# Design review: a minibinder for a Planctomycetota PTS EIIA type-2 domain-containing protein

Target, a PTS EIIA type-2 domain-containing protein from a Planctomycetota bacterium (possibly one domain of it): MFVVSRHLRPERVMLDMEVGGREEAIRALAECLRDAAEVKDFDGFVQDVLRREKQGSTAVGMGVAIPHARTDKVQGFVVAVGRLKEPIKWPSPDNQPVQLLFLMGTSTKIVARYIQIVAHLTRILRHGDFREKLLKAATAEELVHLFLSEERAEK

Starting 69-residue minibinder: MTEREREERERERIILRSAVKIVLENFERSGPSSEDAREILRYFKSKNFDDFSEKELEDAFDLMIEKLQ

Modelled complex:
């Protein structure tokens, strides 16, 4: 069973981000992944995420966006979680500004894994109580532990 | 059903629908070209995307995982 918490580390969490738009948000959060072993071409990965976002917004509603790329510049899977200090405009299905970001990269060879990750995030993020906990987390370590706890309760 | 419960179910439906749509858009542009992949895309284009039930959307991830390797 795939779980997001196995790929989260405190250094891949960025809290209270101050950014002016979605491109700046993506670029800022991506810095958490610059030295990740899975990222083989950091600049190419960031370009692929920005290209995907321009092809169609990855905001899913309720202040959440999942900017991502399926790309050969990444091996395996990486995720960084961002919380913006202030919500920002982002084309969204419910016209709500975005405050929580799940920046992801996955190999083009891992189709099932990508789908499993998105499905798992959808199941936990659709709960308003969990989103509130993420918004109130005081530290990156606390945020990571919230995912572990929520994933155990979901089973 | 209270107003709060109705609003929460609508919010949950929005996230689910949007996540499924995002995954399907990826496969339409650069995903697998197998007959199973084409069948899945045809199914989700068979009617307005907003007309799929919550259960159909929840099942969509399992279907895609099963059929799209």
């Amino acid at each position: 069973m795939f779980v997001v918490s196995r790929h989260l580390r405190p250094e891949r969490v960025m809290l209270d981000m101050e950014v002016g738009g979605r491109e700046e948000a993506i670029r800022a959060l991506a810095e958490c992944l610059r030295d990740a072993a899975e990222v083989k071409d950091f600049d190419g990965f960031v370009q692929d995420v920005l290209r995907r976002e321009k092809q169609g917004s990855t905001a899913v509603g309720m202040g959440v966006a999942i900017p991502h790329a399926r790309t050969d510049k990444v091996q395996g899977f990486v995720v960084a979680v961002g919380r913006l200090k202030e919500p920002i405009k982002w084309p969204s299905p419910d016209n709500q500004p975005v405050q929580l970001l799940f920046l992801m990269g996955t190999s083009t060879k891992i189709v099932a894994r990508y789908i499993q990750i998105v499905a798992h995030l959808t199941r936990i993020l659709r709960h308003g109580d969990f989103r509130e906990k993420l918004l109130k987390a005081a530290t990156a370590e606390e945020l990571v532990h919230l995912f572990l706890s929520e994933e155990r309760a979901e089973k | 059903m209270t107003e709060r419960e109705r609003e929460e179910r609508e919010r949950e439906r929005i996230i689910l629908r949007s996540a499924v749509k995002i995954v399907l858009e990826n496969f339409e542009r650069s995903g697998p070209s197998s007959e199973d992949a084409r069948e899945i895309l045809r199914y989700f284009k068979s009617k307005n995307f907003d007309d799929f039930s919550e259960k159909e959307l929840e099942d969509a991830f399992d279907l895609m995982i099963e059929k799209l390797q």

Binder helix 1 runs along a largely nonpolar target surface that includes Val60, Met62, Ile66 and Thr122, ending near a polar cluster of Arg52, His68, Arg70 and Tyr114. Binder helix 3 lies against the target helix spanning Ile115 to Arg126. All structures and outcomes here are computed, with no assay behind any verdict. Each design is built on the incumbent, the best so far, and its substitutions carry forward only if it takes that place.

Design 1. Computed against the starting binder, p.Asn26Asp is positive for binding. In binder helix 1, Asn26 hydrogen-bonds to target Arg52, His68 and Tyr114. Aspartate keeps the latter two bonds and forms a salt bridge with Arg52, so the gain likely comes from adding a complementary charge with little change of shape. This design becomes the incumbent.

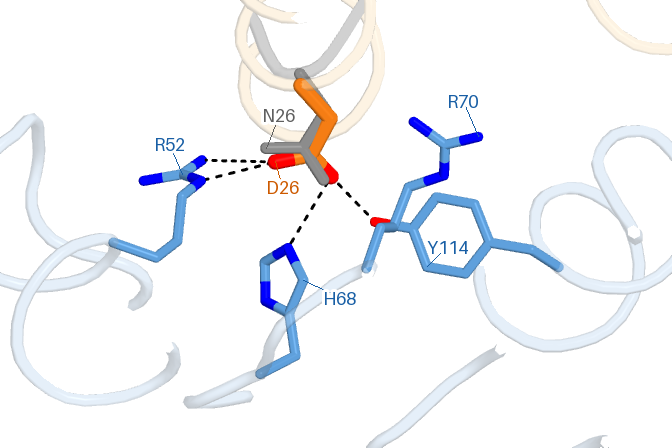
The p.Asn26Asp site, with the old side chain gray, the new one orange, and target Arg52, His68, Arg70 and Tyr114 blue. Each close-up shows one of several predicted models, with close polar atoms joined by dashes; the discussion ignores those that don't recur across predictions.

Design 2. Engineered into the incumbent, p.Leu68Asn is predicted to loosen binding. At the end of binder helix 3, Leu68 rests against target Ile115. Asparagine reaches target Val111 too, but a polar amide is probably a poor partner for these nonpolar side chains.

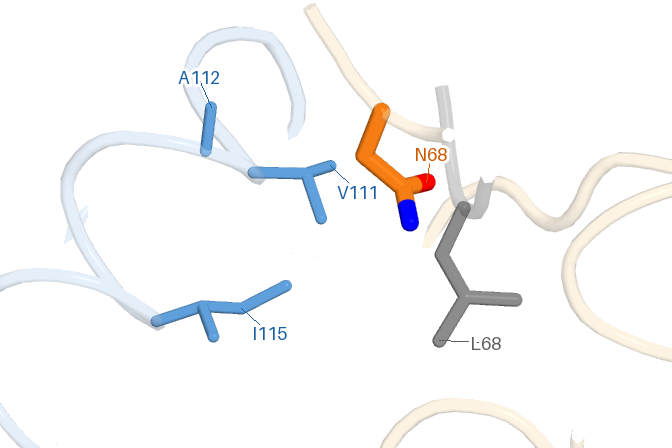
The p.Leu68Asn site with target Val111, Ala112 and Ile115.

Design 3. The p.Arg11Gln/p.Glu25Phe/p.Arg29Ala variant keeps its predicted affinity. In binder helix 1, position 11 still touches target Met62, position 25 trades a salt bridge with target Arg52 for packing against Arg52 and Gln55, and position 29 loses its hydrogen bond to Gln55. Gains and losses may cancel, and the incumbent stays.

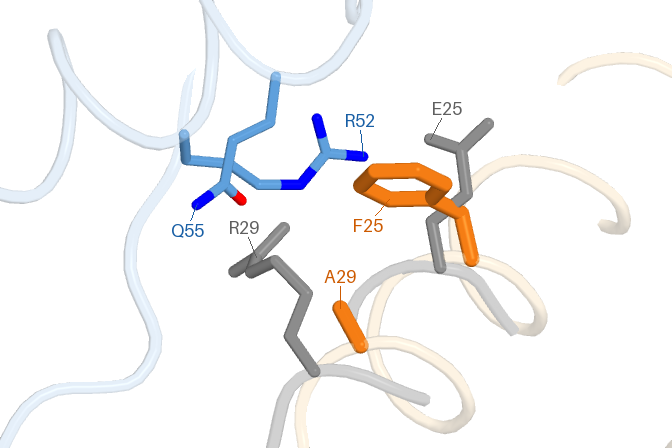
The p.Glu25Phe/p.Arg29Ala sites with target Arg52 and Gln55.

Design 4. Relative to the incumbent, p.Ile15Ser/p.Asp26Gln/p.Glu58Lys is expected to bind far worse. The binder cannot be placed reliably, so only the old contacts offer clues. Binder Ile15 covered target Val60, Met62, Thr122 and Arg126, while binder Asp26 and Glu58 paired with target Arg52 and Arg126. Losing nonpolar bulk and both negative charges plausibly undermines all three patches.

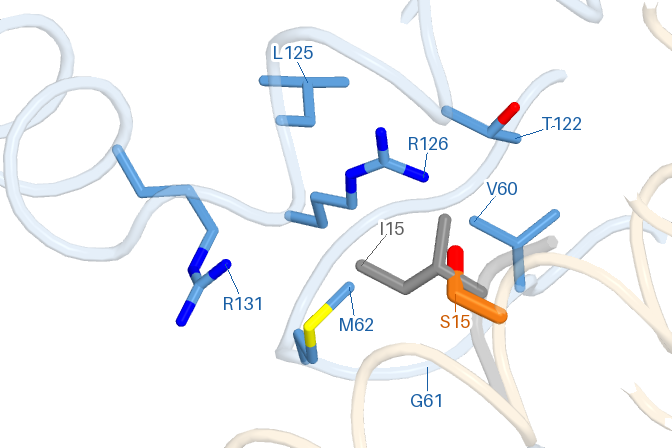
The p.Ile15Ser site with target Val60, Met62, Thr122 and Arg126.

Design 5. If we introduce p.Asp26Leu, we see far looser predicted binding. Leucine lies against target Arg70, Val111 and Tyr114, but cannot reproduce aspartate's salt bridge to Arg52 or its hydrogen bonds to His68 and Tyr114. This lone substitution suggests that packing cannot replace polar bonding here.

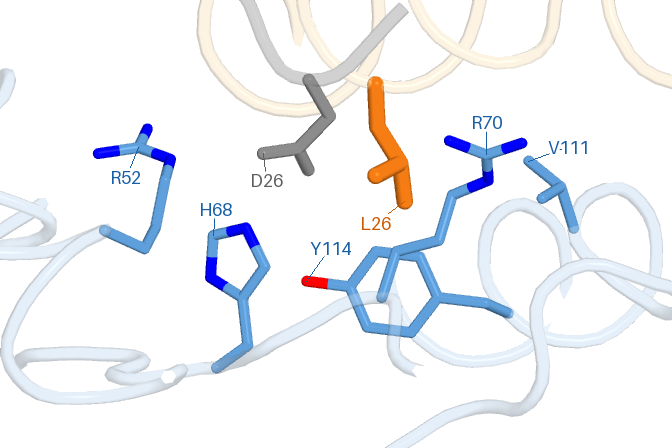
The p.Asp26Leu site with target Arg52, His68, Arg70, Val111 and Tyr114.

Design 6. Computed against the incumbent, p.Ile15Arg/p.Ala19Glu/p.Glu54Asp is strongly negative for binding. No dependable bound arrangement emerges. Binder Ile15 faced the patch around target Val60 and Met62, and binder Ala19 sat on target Thr122, where large charged groups are probably costly to bury. Shortening binder Glu54 may also strain its salt bridge to target Arg126.

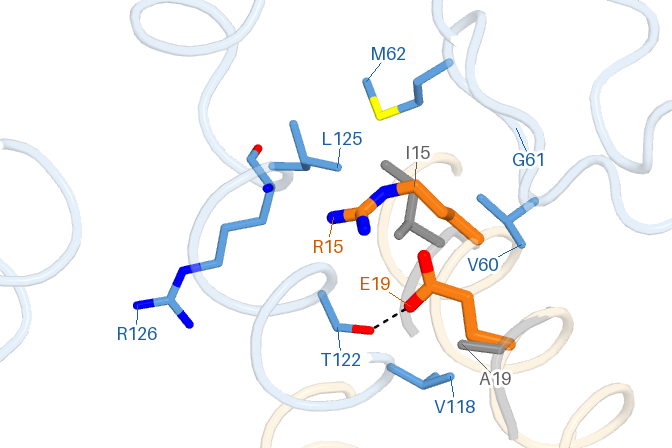
The p.Ile15Arg/p.Ala19Glu sites with target Val60, Met62, Val118, Thr122 and Arg126.

Design 7. Engineered into the incumbent, p.Ile15Val/p.Asp50Asn tightens modelled binding. Binder Val15 touches the same target residues as isoleucine, and loop position 50 has no lasting target contact before or after. Binder Ile65 and Gln69 newly meet target Ala112, but the contacts do not reveal which substitution helps. Both carry forward.

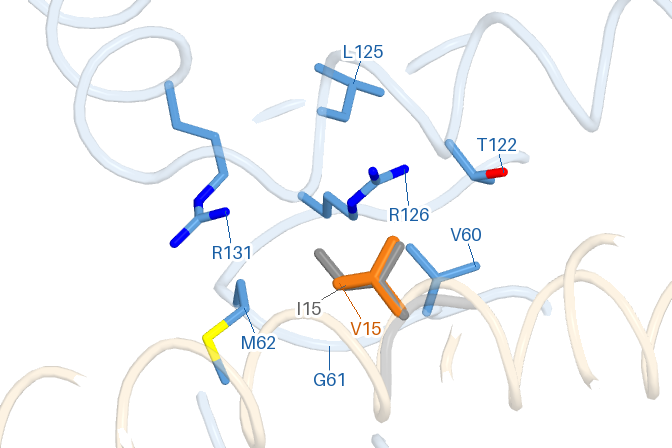
The p.Ile15Val site with target Val60, Met62, Thr122 and Arg126.

Design 8. The p.Pro32Leu variant loses predicted affinity. Neither residue steadily engages the target from this loop after binder helix 1, so direct contacts do not explain the result. Proline's rigidity may help position the helices, since binder Val23 loses target Ile115 and binder Ile65 loses target Ala112.

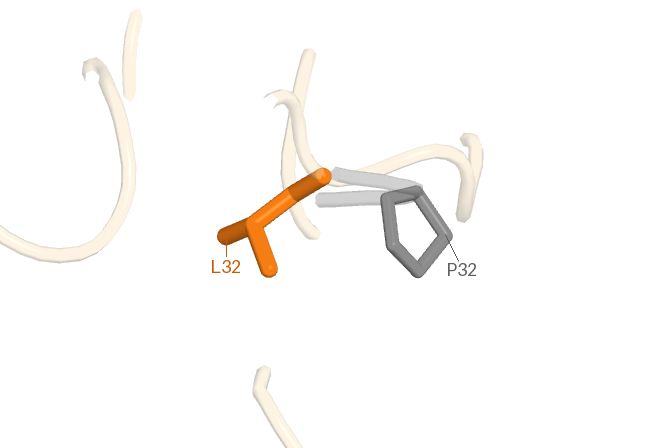
The p.Pro32Leu site, with no target residue near enough to draw.

Design 9. Relative to the incumbent, p.Pro32Leu/p.Leu68Asn is predicted to bind far worse. Binder position 32 remains off the interface, while Asn68 presses against target Val111 and Ile115, which leucine only grazed. Binder Phe27 also loses target Arg70 and Tyr114. The costs of an altered loop and a misplaced amide may add up.

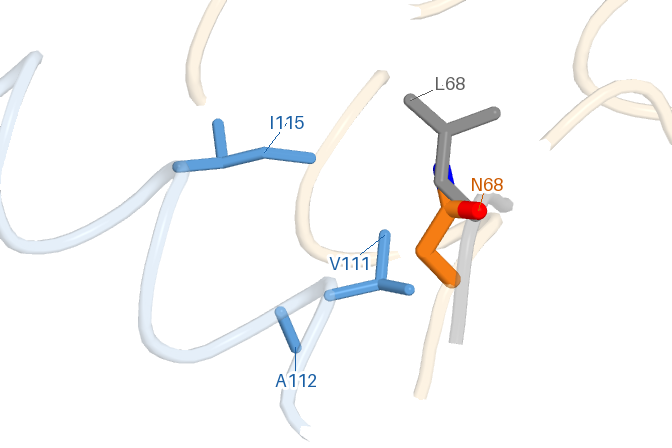
The p.Leu68Asn site with target Val111, Ala112 and Ile115, the old binder laid onto the new pose.

Design 10. If we introduce p.Leu68Asn alone, predicted binding is looser. Asparagine again sits against target Val111 and Ile115, and binder Glu58 loses its salt bridge, which in this incumbent is to target Arg123. The decline is smaller than in design 9, consistent with both substitutions contributing there.

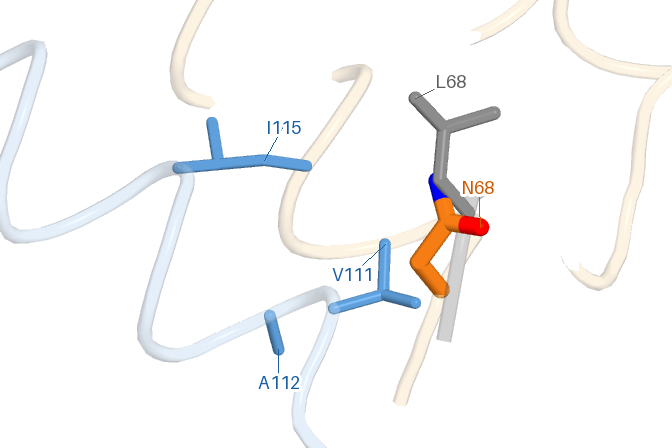
The p.Leu68Asn site beside target Val111, Ala112 and Ile115, with the old binder overlaid on the new pose.

Design 11. Computed against the incumbent, p.Arg29Gln/p.Glu54Thr/p.Met64Ile is negative for binding. Binder Gln29 touches target Gln55 without arginine's hydrogen bond, and Thr54, in helix 3, gives up the salt bridge to target Arg126. Binder position 64 still meets target Ile115. The lost polar bonds are plausible causes, though neither is isolated.

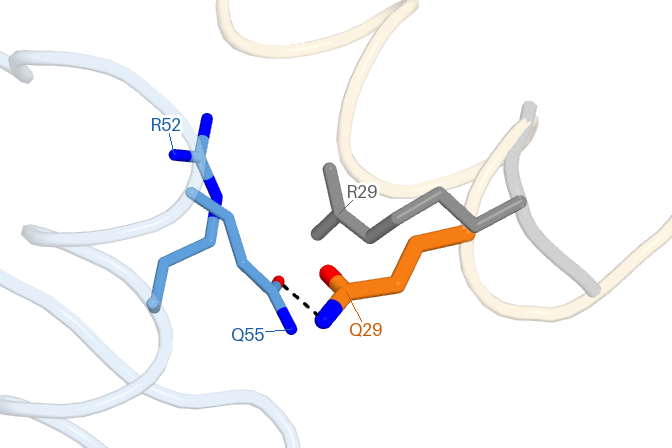
The p.Arg29Gln site with target Arg52 and Gln55.

Design 12. Engineered into the incumbent, p.Ser18Leu/p.Arg29Thr/p.Phe61Met greatly loosens modelled binding. Binder position 18 shifts from target Val60 to Pro93, Thr29 loses the hydrogen bond to target Gln55, and Met61 retains contact with target Ala119. Extra bulk in helix 1 or the missing ring in helix 3 may disturb how the binder seats.

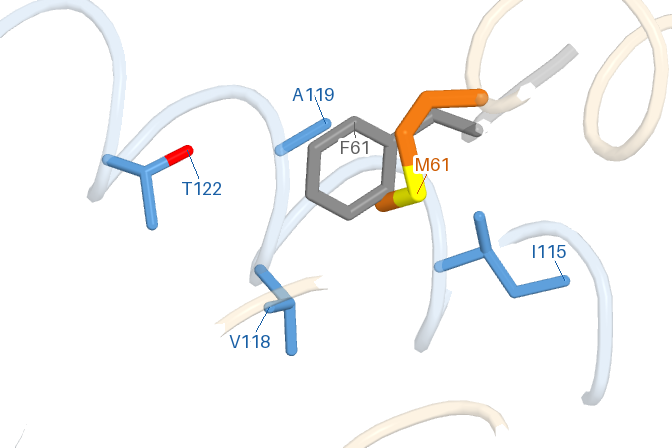
The p.Phe61Met site with target Ile115, Val118, Ala119 and Thr122.

Design 13. The p.Glu25Phe/p.Phe27Leu/p.Glu58Asn variant gains predicted affinity. Binder Phe25 replaces a salt bridge with packing along target Arg52 and Gln55. The smaller binder Leu27 keeps target Ile115 but releases Arg70, Val111 and Tyr114, perhaps making room for the new backbone hydrogen bond from binder Ser30 to Arg70. Binder Asn58 holds target Arg123 by a hydrogen bond instead of a salt bridge. No substitution can take sole credit, and all three carry forward.

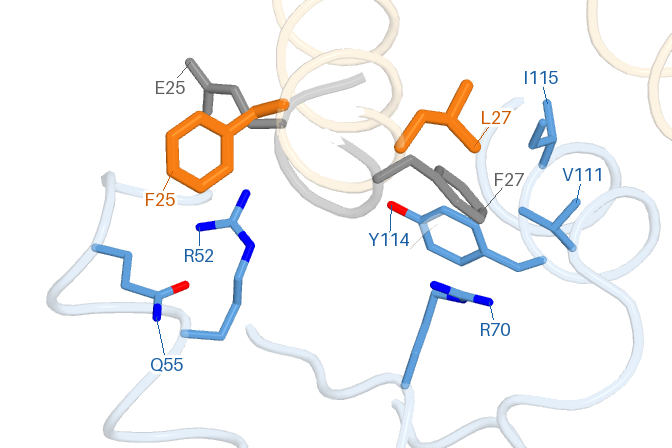
The p.Glu25Phe/p.Phe27Leu sites with target Arg52, Gln55, Arg70, Tyr114 and Ile115.

Design 14. Relative to the incumbent, p.Arg42Ser/p.Phe61Leu/p.Met64Leu is expected to bind worse. Binder position 42, in helix 2, is off the interface, and the two leucines preserve contacts with target Ala119 and Ile115. The cause is unclear, although binder Ser30 loses its backbone bond to target Arg70 and binder Pro32 loses target Val111.

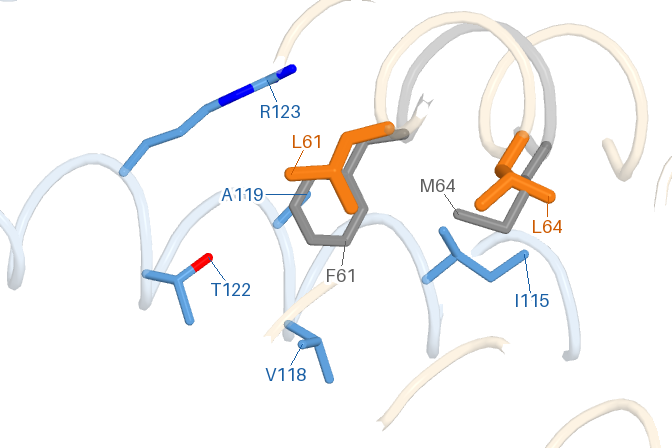
The p.Phe61Leu/p.Met64Leu sites with target Ile115, Val118, Ala119 and Thr122.

Design 15. If we introduce p.Glu12Val/p.Phe25Gln/p.Ile65Thr, modelled binding is far looser. In binder helix 1, Val12 forfeits a hydrogen bond to target His127, and Gln25 swaps ring packing for hydrogen bonds to target Arg52 and the Gln55 backbone. In helix 3, Thr65 keeps target Gln116 but loses Ile115. The new bonds apparently fail to offset these losses.

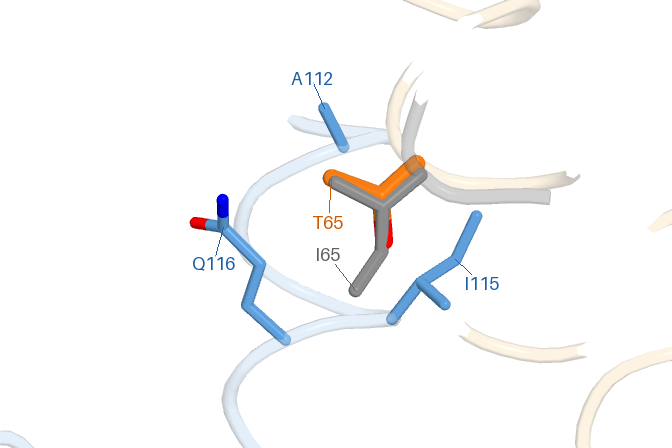
The p.Ile65Thr site with target Ala112, Ile115 and Gln116.

Design 16. Computed against the incumbent, p.Phe25Ile/p.Asp26Ala/p.Asp62Glu is strongly negative for binding. Binder Ile25 only brushes target Arg52, and Glu62 fails to keep aspartate's salt bridge to target Arg123. Binder Ala26 still touches target Tyr114 but loses every polar bond to that cluster. This echoes design 5, though all three substitutions may contribute.

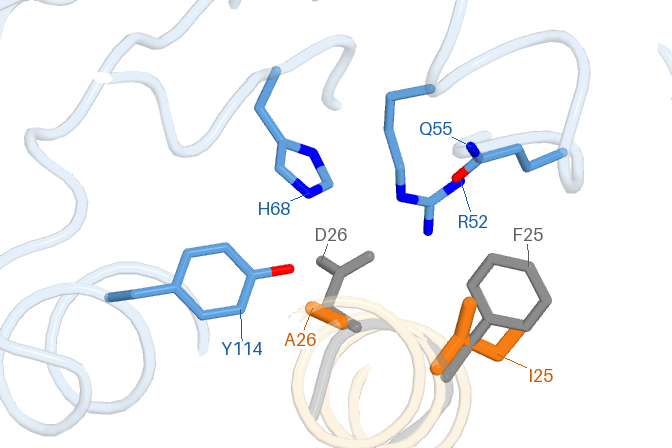
The p.Phe25Ile/p.Asp26Ala sites with target Arg52, Gln55, His68 and Tyr114.

Design 17. Engineered into the incumbent, p.Glu12Gln/p.Leu68Asn is predicted to loosen binding. Binder position 12 moves its hydrogen bond from target His127 to Arg126. Where binder Leu68 met target Val111, asparagine also meets Ala112 and Ile115, probably repeating the earlier polarity mismatch.

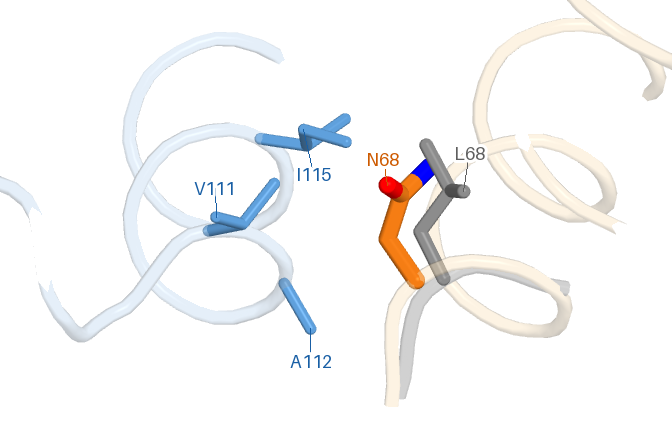
The p.Leu68Asn site with target Val111, Ala112 and Ile115.

Design 18. The p.Glu12Gln/p.Asn48Pro variant loses much of its predicted affinity. Binder Gln12 bonds to the backbone of target Arg126 rather than to His127, and binder Leu16 loses target Arg123 and Arg126. Position 48 lies in a binder loop with no stable target contact, but proline could distort that loop. The two effects cannot be separated.

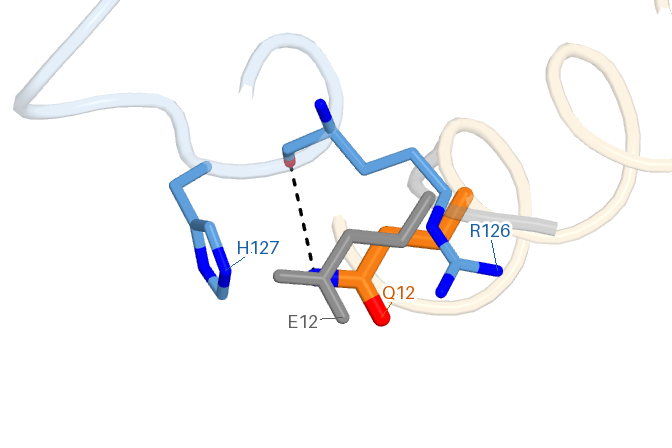
The p.Glu12Gln site with target Arg126 and His127.

The overall best is design 13, predicted to bind far better than the start. It carries p.Ile15Val/p.Glu25Phe/p.Asn26Asp/p.Phe27Leu/p.Asp50Asn/p.Glu58Asn, and its modelled interface is confident.

Final sequence: MTEREREERERERIVLRSAVKIVLFDLERSGPSSEDAREILRYFKSKNFNDFSEKELNDAFDLMIEKLQ

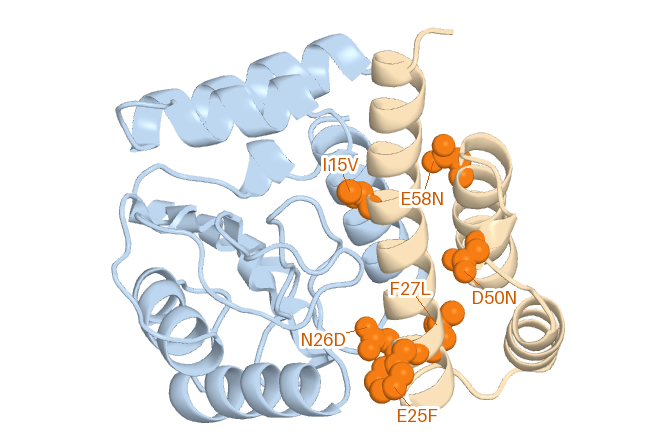
The final complex, with the target pale blue, the binder pale orange and side chains that differ from the start as orange spheres.

The predictions most clearly favor aspartate at binder position 26, facing target Arg52, His68 and Tyr114. Along helix 1 they favor a branched nonpolar residue at 15, small residues at 18 and 19, and Glu12 toward target His127. Binder Phe25, Leu27 and Asn58 are favored as a set. On helix 3, they favor nonpolar Phe61, Met64, Ile65 and Leu68 over the target stretch from Val111 to Ala119, with acidic Glu54 and Asp62 meeting target Arg126 and Arg123. Only positions 26, 32 and 68 are tested singly, so the other preferences are less certain. The predictions argue against removing the charge at 26, placing polar or charged side chains at 15 or 19, putting asparagine at 68, and exchanging the loop's Pro32 for leucine.